A binder at this site faces a mixed surface, where oily side chains on strands, loops and a helix lie among acidic and polar groups. It has to cover the oily parts without burying polar groups that have no partner. The target is a DUF4440 domain-containing protein from Bacteroidota, and the binder is a nanobody. All structures and changes in binding here come from prediction, not measurement.

Target sequence: MSSIILNEQKILDIENQLREAMQKSDVGILDQLLHDDLLFVLSDGEVITKEMDLETHRSGNLVLEEITSSIDSVKQIGENVVVTLSSKIKGKMLEQNFEGNFRYLRVWKMFDGQLKVIAGSCVAI

Starting nanobody: QVQLQESGGGLVQAGGSLRLSCAASGSTGYIAIAGWYRQAPGKQREFVAISFMYMTVYAGSVKGRFTISRDNAKNTVYLQMNSLEPEDTAVYYCNVVIRSQEYWGQGTQVTVSA

Predicted complex (target, then binder):
Amino acid sequence: MSSIILNEQKILDIENQLREAMQKSDVGILDQLLHDDLLFVLSDGEVITKEMDLETHRSGNLVLEEITSSIDSVKQIGENVVVTLSSKIKGKMLEQNFEGNFRYLRVWKMFDGQLKVIAGSCVAI
Amino acid sequence: QVQLQESGGGLVQAGGSLRLSCAASGSTGYIAIAGWYRQAPGKQREFVAISFMYMTVYAGSVKGRFTISRDNAKNTVYLQMNSLEPEDTAVYYCNVVIRSQEYWGQGTQVTVSA
Repeated sequence: MSSIILNEQKILDIENQLREAMQKSDVGILDQLLHDDLLFVLSDGEVITKEMDLETHRSGNLVLEEITSSIDSVKQIGENVVVTLSSKIKGKMLEQNFEGNFRYLRVWKMFDGQLKVIAGSCVAI
Repeated sequence: QVQLQESGGGLVQAGGSLRLSCAASGSTGYIAIAGWYRQAPGKQREFVAISFMYMTVYAGSVKGRFTISRDNAKNTVYLQMNSLEPEDTAVYYCNVVIRSQEYWGQGTQVTVSA
């Protein structure tokens, strides 16, 4: 079983699970969906790790009030799935209201029947 | 024990630029959230910019002119301020979160002359 064909619905479902976990700051689900060695590049060029992401959610300093996402493309490359999507995000950080529009790229990889994010980036649009 | 040291403030003519720096010392963690606030004489402190995760948020009055950035290897936060206006005159305060703990700098004065 060196190659598994993923249907579009399964990718939509896993992206929705990630979105909901981010919105609820569900560190348990985020921990399941993010690979331990994940690297993510921010729009300012900063590289963050899984633990840095989890700590932000764990702290309670970030509240994501609305996340509206639309998948732009999905491409399966072996055991990897590359997703691009657009999101409108509203929330609060340290009591300051924010909102923005972003284009994300995420790479999902299959590990023992579970998809995990291994890499990504975002830019403001 | 984390301590923040701001620098880069000063006097500048309108239209000019300044770059503020905020160095964190004594930390064993990364800066998870970085921010800048400012307070002009006789006014309440106001939000300027916040950088966290994959998002950066600016106050409307500075969007397009100011850029927040950070260098986690140096535990330093920056604010590049371009096209400065007299209305930008204020004490600027650095604010960071490291390992779920919030820290504030003592402030650095920025004065923009007409």

Residues are numbered sequentially along each chain, not by an antibody scheme. Mutations are always in the binder, whose three recognition loops are CDR1, CDR2 and CDR3. Each step is compared with the running best, initially the starting nanobody.

## Step 1: Y30E and I50N

What happens with Y30E in CDR1 and I50N in CDR2?

Prediction: The variant binds more weakly and is set aside. Binder Tyr30 originally rests on target Met52, and binder Ile50 on target Met93 and Gln96. Polar replacements probably suit those methionines poorly, but the variant has no reliable pose, so neither mutation can be singled out.

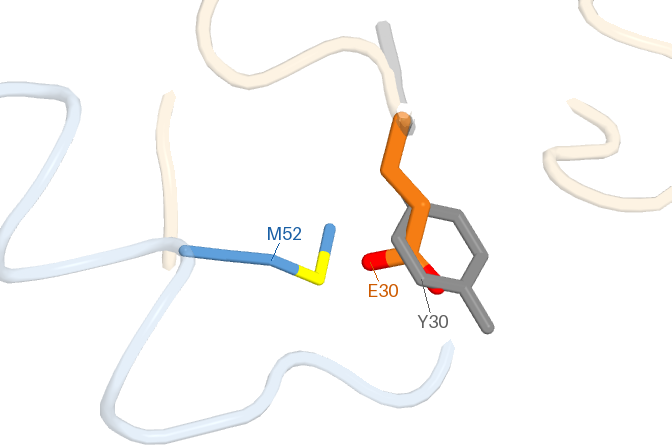
Y30E near target Met52, with the old side chain gray, the new one orange and target residues blue. Dashes in these pictures mark polar contacts in a single prediction; the discussion ignores those that don't recur across predictions.

## Step 2: F52N and V57I

How do F52N and V57I, both in CDR2, fare together?

Prediction: The pair is neutral and is not kept. Binder Asn52 retains the phenylalanine's contacts with target Leu62 and Met93 but loses Phe98. Binder Ile57 still meets target Phe98 and adds Met93, so loss and gain may cancel.

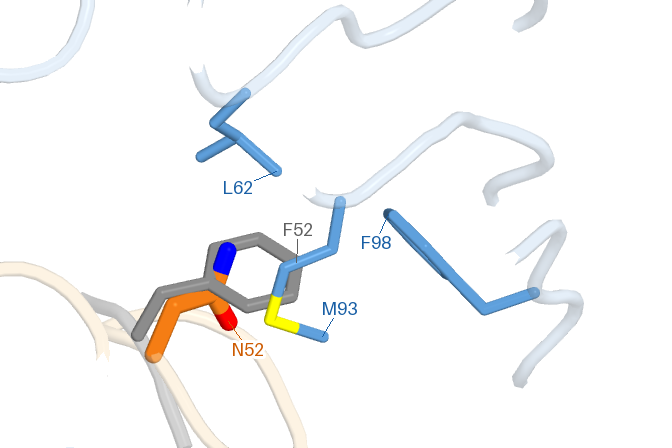
F52N with target Leu62, Met93 and Phe98.

## Step 3: Y54L

What does Y54L do in CDR2?

Prediction: Binding is essentially unchanged, and the tyrosine stays. Binder Tyr54 sits among target Met22, Phe40, Leu42, Tyr104 and Cys122, whereas leucine reaches only target Leu64. The contacts do not explain why this costs so little.

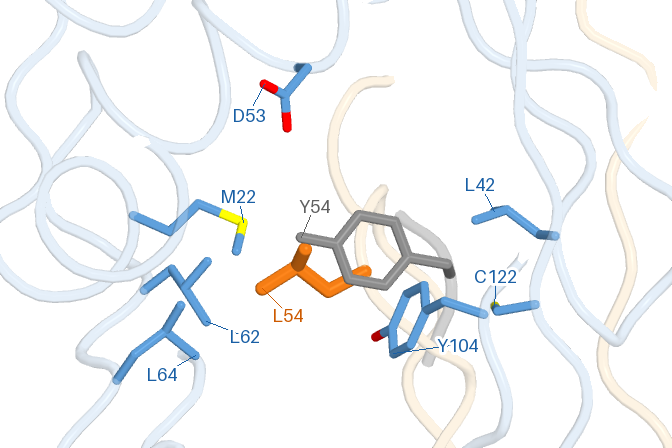
Y54L with target Met22, Leu42, Leu64, Tyr104 and Cys122.

## Step 4: Y54F

And Y54F, which removes only the hydroxyl?

Prediction: This is neutral too, and the running best stands. The binder's ring stays against target Phe40, Leu42, Tyr104 and Cys122, trading Met22 for Phe102. The hydroxyl seems dispensable in these largely nonpolar surroundings.

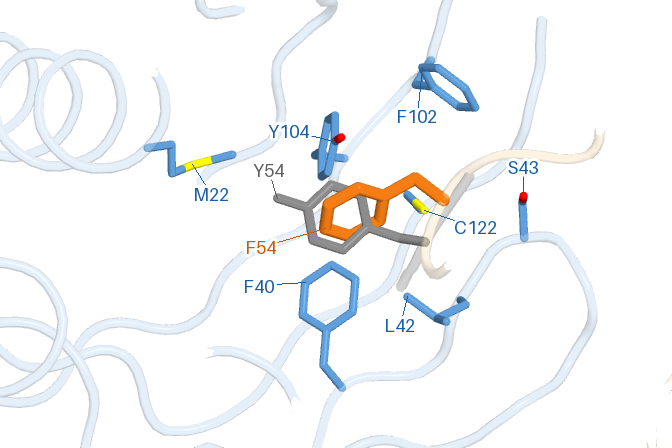
Y54F with target Phe40, Leu42, Phe102, Tyr104 and Cys122.

## Step 5: Y54V and E102T

What follows from Y54V together with E102T in CDR3?

Prediction: Binding holds level, and neither is adopted. Binder Val54 fits against target Leu42, Phe102 and Cys122, suggesting that a small nonpolar group can serve here. Binder position 102 stays peripheral, grazing target Leu94 as glutamate and Asn61 as threonine.

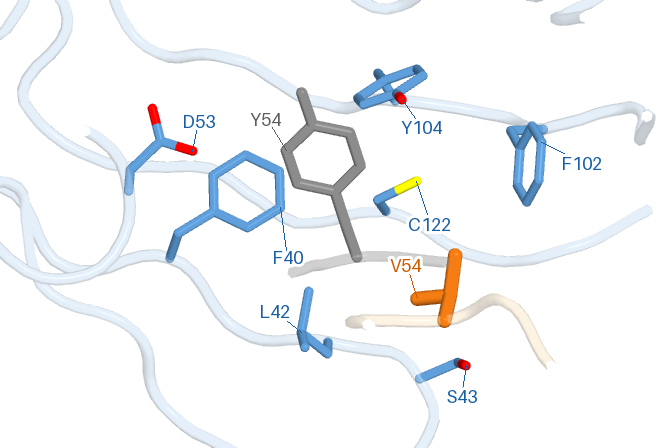
Y54V with target Leu42, Phe102 and Cys122.

## Step 6: Y54F and M55P

How does the target receive Y54F with the neighboring M55P?

Prediction: The effect is neutral, leaving the start as the running best. Binder Phe54 now meets target Met22, Leu62, Leu64, Ile89 and Tyr104. Binder Met55 lay against target Ile89, Phe98 and Phe102; proline keeps Phe102 and adds Cys122 and Ala124. One nonpolar arrangement appears to replace a comparable one.

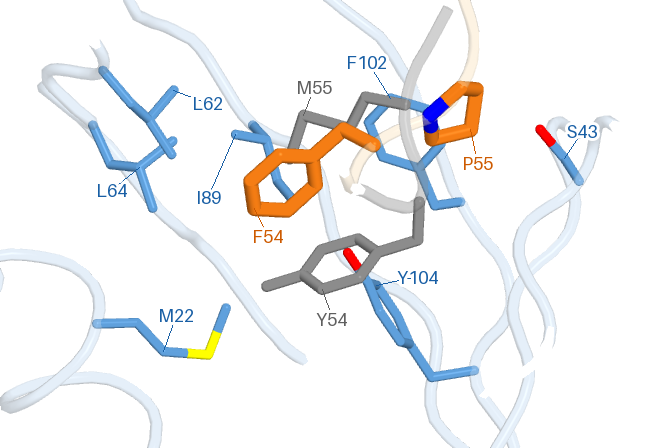
Y54F and M55P with target Met22, Leu62, Leu64, Ile89, Phe102 and Tyr104.

## Step 7: N95L

What is the effect of N95L in CDR3?

Prediction: It strengthens binding and gives a new running best. Binder Asn95 only brushes target Leu94, while leucine settles against it. Binder Ile50 also gains that contact as Val97 loses it. A nonpolar side chain probably covers this target loop leucine better than an amide does.

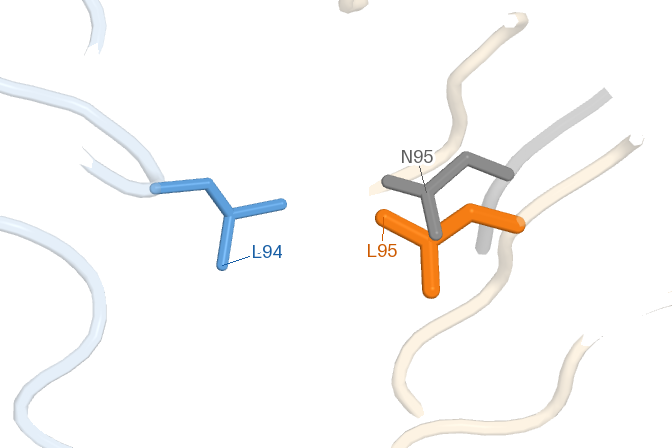
N95L with target Leu94.

## Step 8: M53Y and L95N

What if M53Y in CDR2 accompanies the reversion L95N?

Prediction: The combination is unfavorable, so Met53 and Leu95 remain. Binder Tyr53 keeps the methionine's contacts with target Ile48, Asp53 and Thr56, loses Leu42, and hydrogen-bonds to target Asp53 and His57. Binder Asn95 again only skims target Leu94. The new bonds evidently fail to offset the losses, and the reversion alone might explain the decline.

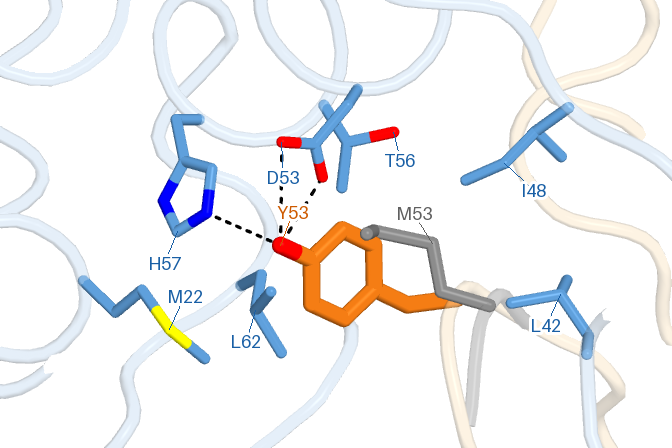
M53Y with target Leu42, Ile48, Asp53, Thr56 and His57.

## Step 9: M53G and V57I

How does CDR2 respond to M53G with V57I?

Prediction: The variant binds much more tightly and becomes the running best. Binder position 53 gives up its side-chain contacts with target Leu42, Ile48, Asp53 and Thr56, but the glycine backbone hydrogen-bonds to the backbone of target Ser43 and Asp44. Binder framework residue Arg70 gains a salt bridge to target Asp44.

Binder Ile57 rests on target Phe98, as valine did, while binder Met55 loses target Phe102. Glycine plausibly lets the two backbones approach, although neither mutation is tested alone.

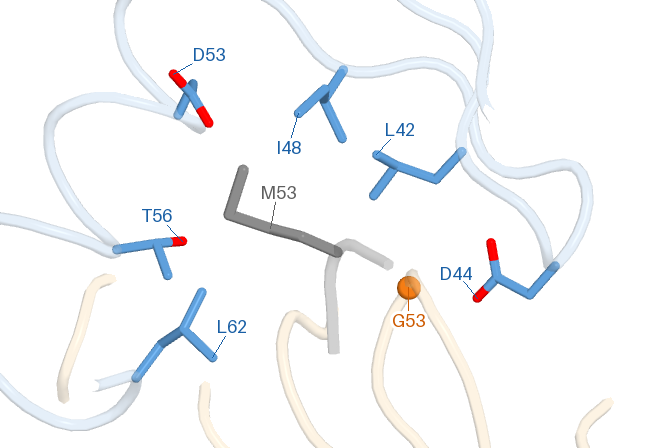
M53G with target Leu42, Asp44, Ile48, Asp53 and Thr56.

## Step 10: L95Y

What does L95Y do in CDR3?

Prediction: It diminishes binding, and leucine is retained. In the running best, binder Leu95 now only grazes target Leu94, and tyrosine makes fuller contact. Meanwhile, target Gln96 loses binder Ile50 and gains Ile57. The bulkier ring may disturb its neighbors, but the contacts give no clear explanation.

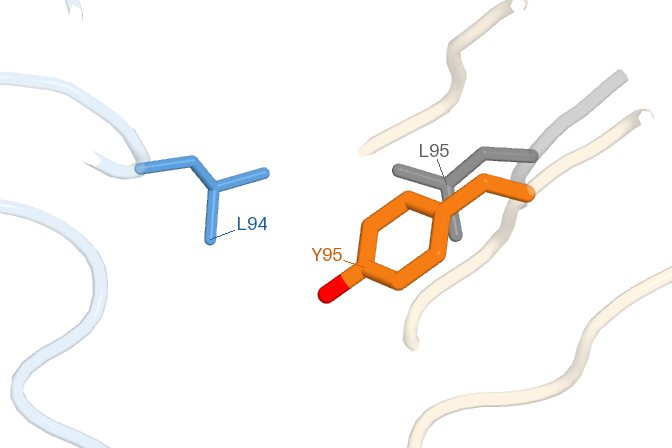
L95Y with target Leu94.

## Step 11: Y54E and I57M

What comes of pairing Y54E with I57M?

Prediction: Binding is far weaker, and both are dropped. Binder Tyr54 lay against target Leu42, Phe102, Tyr104 and Cys122; glutamate instead meets Ser43 and Ala124. The backbone bonds from binder positions 53 and 54 disappear, although binder Met57 adds target Met93 and Gln96 to its Phe98 contact. A charge probably suits this nonpolar patch poorly, but the methionine may share responsibility.

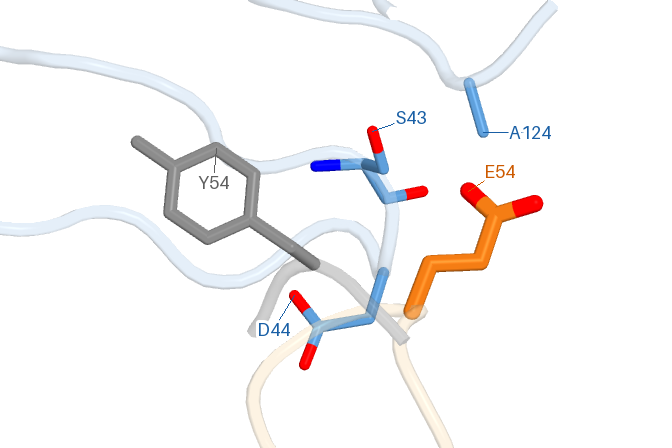
Y54E with target Ser43, Asp44 and Ala124, the old binder laid onto the new pose.

## Step 12: Y54L and T56P

How does Y54L fare now, alongside T56P in CDR2?

Prediction: The pair is beneficial and is carried forward. Binder Leu54 keeps the backbone hydrogen bond to target Ser43 and the contact with Phe102, exchanging Leu42, Tyr104 and Cys122 for Phe98. Binder Met55 regains target Phe102, and binder Ile57 reaches target Gln96.

Neither threonine nor proline at binder position 56 touches the target steadily, so proline may act by stiffening the loop. Y54L was neutral before M53G was present, and the credit here cannot be divided.

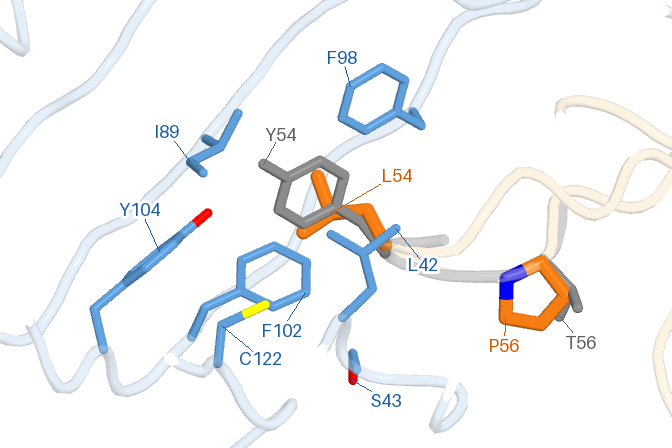
Y54L and T56P with target Leu42, Ser43, Phe98, Phe102 and Tyr104.

## Step 13: M55F and E102F

What happens when M55F and E102F add two aromatic rings?

Prediction: They are strongly deleterious together and are discarded. Binder Phe55 keeps the methionine's contacts with target Phe98 and Phe102 but loses Glu99. The binder's new Phe102 lies against target Asn61 and Leu94, where glutamate hardly made contact. Binder Ile50 and Ile57 both leave target Gln96, hinting that the added bulk disrupts the fit.

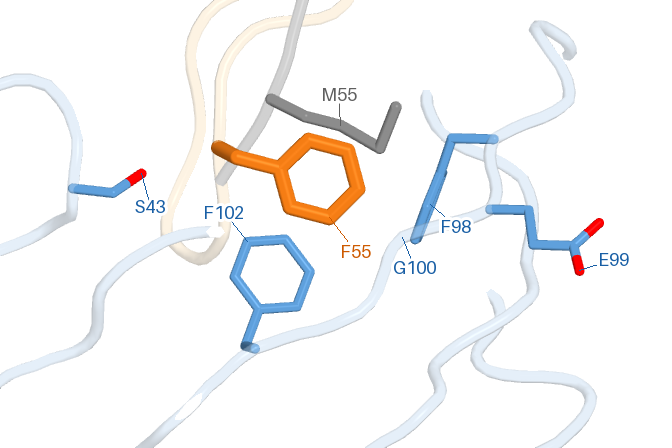
M55F with target Phe98, Glu99 and Phe102.

## Step 14: I57P

What about I57P, next to Pro56?

Prediction: It greatly weakens binding, so isoleucine stays. Binder Ile57 covers target Gln96 and Phe98, whereas proline meets target Asp44 in a shifted pose. Binder Ala32 gains target Glu55 and Thr56, but binder Ile33 and Ile50 lose target Leu94, and binder Tyr30 loses target Ile48. A second consecutive proline may distort CDR2.

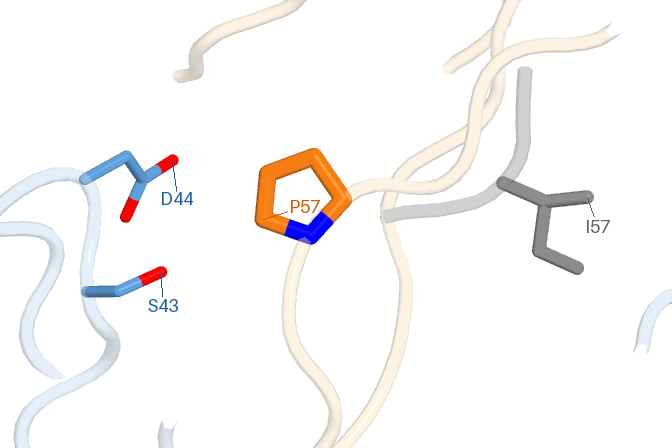
I57P with target Ser43 and Asp44, the old binder laid onto the new pose.

## Step 15: I50R and F52H

How do I50R and F52H affect the complex?

Prediction: The pair is highly unfavorable and is not kept. Binder Arg50 preserves the isoleucine's contacts with target Leu94 and Gln96 and hydrogen-bonds to the target Met93 backbone. Binder His52 keeps target Met93 but trades Phe98 for Leu62. The new bond may not repay burying polar groups among oily ones.

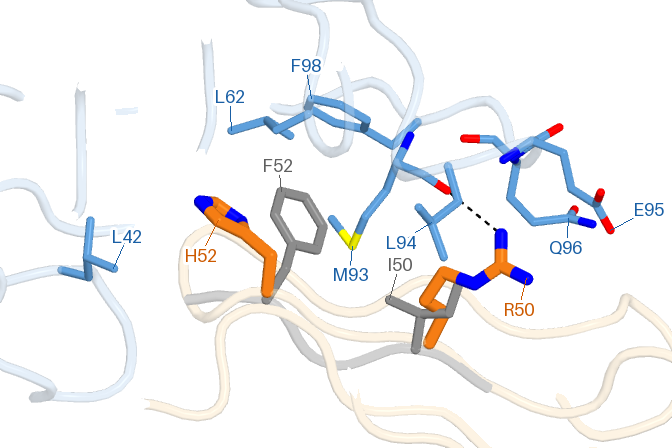
I50R and F52H with target Leu62, Met93, Leu94, Gln96 and Phe98.

## Step 16: L54I and I57G

What results from L54I combined with I57G?

Prediction: The variant binds much more weakly, and the running best stands. No dependable pose emerges. Glycine removes the side chain that covered target Gln96 and Phe98, and isoleucine's branching might alter how binder position 54 meets target Ser43, Phe98 and Phe102. Either could contribute.

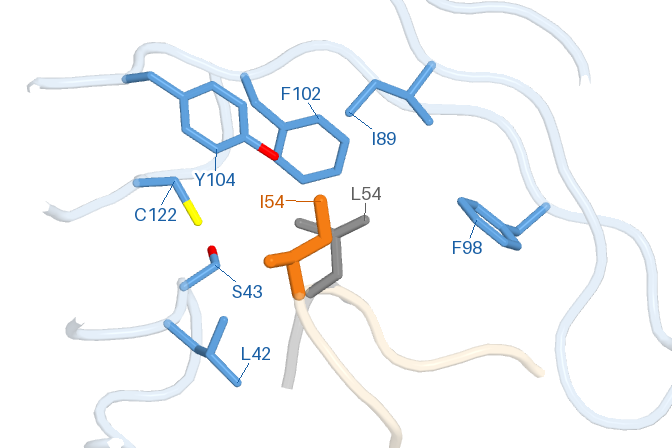
L54I with target Ser43, Phe98 and Phe102, the variant laid onto the earlier design's pose.

## Step 17: I50S

What does I50S do on its own?

Prediction: It sharply diminishes binding and is set aside. Binder Ile50 sits against target Leu94 and Gln96, while serine only brushes Met93 and Leu94. Nearby binder residues gain contacts, apparently without making up the loss. With steps 1 and 15, this suggests that position 50 needs nonpolar bulk.

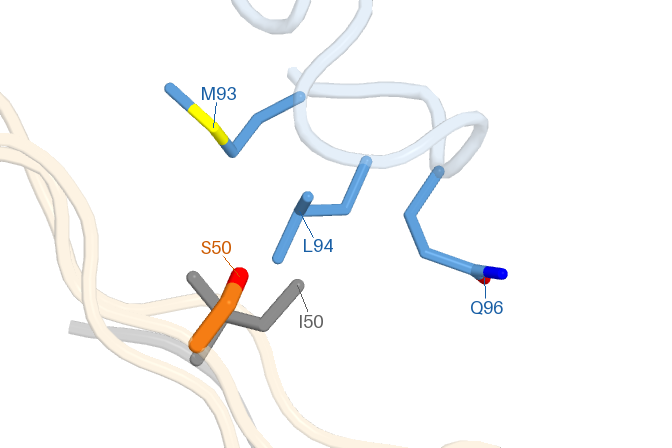
I50S with target Met93, Leu94 and Gln96.

## What this target wants

The best design is that of step 12, carrying M53G, Y54L, T56P, V57I and N95L. It is predicted to bind much more tightly than the start, with a confidently modelled interface.

Final nanobody: QVQLQESGGGLVQAGGSLRLSCAASGSTGYIAIAGWYRQAPGKQREFVAISFGLMPIYAGSVKGRFTISRDNAKNTVYLQMNSLEPEDTAVYYCLVVIRSQEYWGQGTQVTVSA

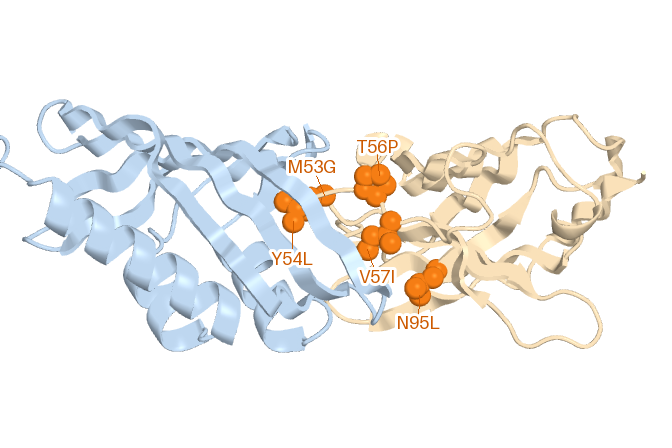
The final complex, with the target pale blue, the binder pale orange and side chains that differ from the start as orange spheres.

The predictions favor a CDR2 that combines backbone pairing with nonpolar packing. Binder Gly53 and Leu54 hydrogen-bond through their backbones to the target's Ser43–Asp44 loop. Binder Ile50, Phe52, Leu54, Met55 and Ile57 together cover target Met93, Leu94, Gln96, Phe98 and Phe102. Position 54 accepts several hydrophobic shapes in the starting design, and proline suits position 56 when paired with Leu54. At binder position 95, near target Leu94, leucine is preferred to asparagine or tyrosine.

Around this core, binder Tyr30 rests on target Ile48 and Met52. Polar contacts join binder Arg70 to target Asp44, binder Asn72 to target Glu46, and binder Ser100 to target Glu55, though these three binder positions are never varied.

The predictions argue against polar residues at binder position 50 and proline at 57. From paired mutations, they also caution against glutamate at 54, glycine at 57, and phenylalanines at both 55 and 102. They favor a close backbone fit with moderately sized nonpolar side chains over extra bulk or added side-chain hydrogen bonds.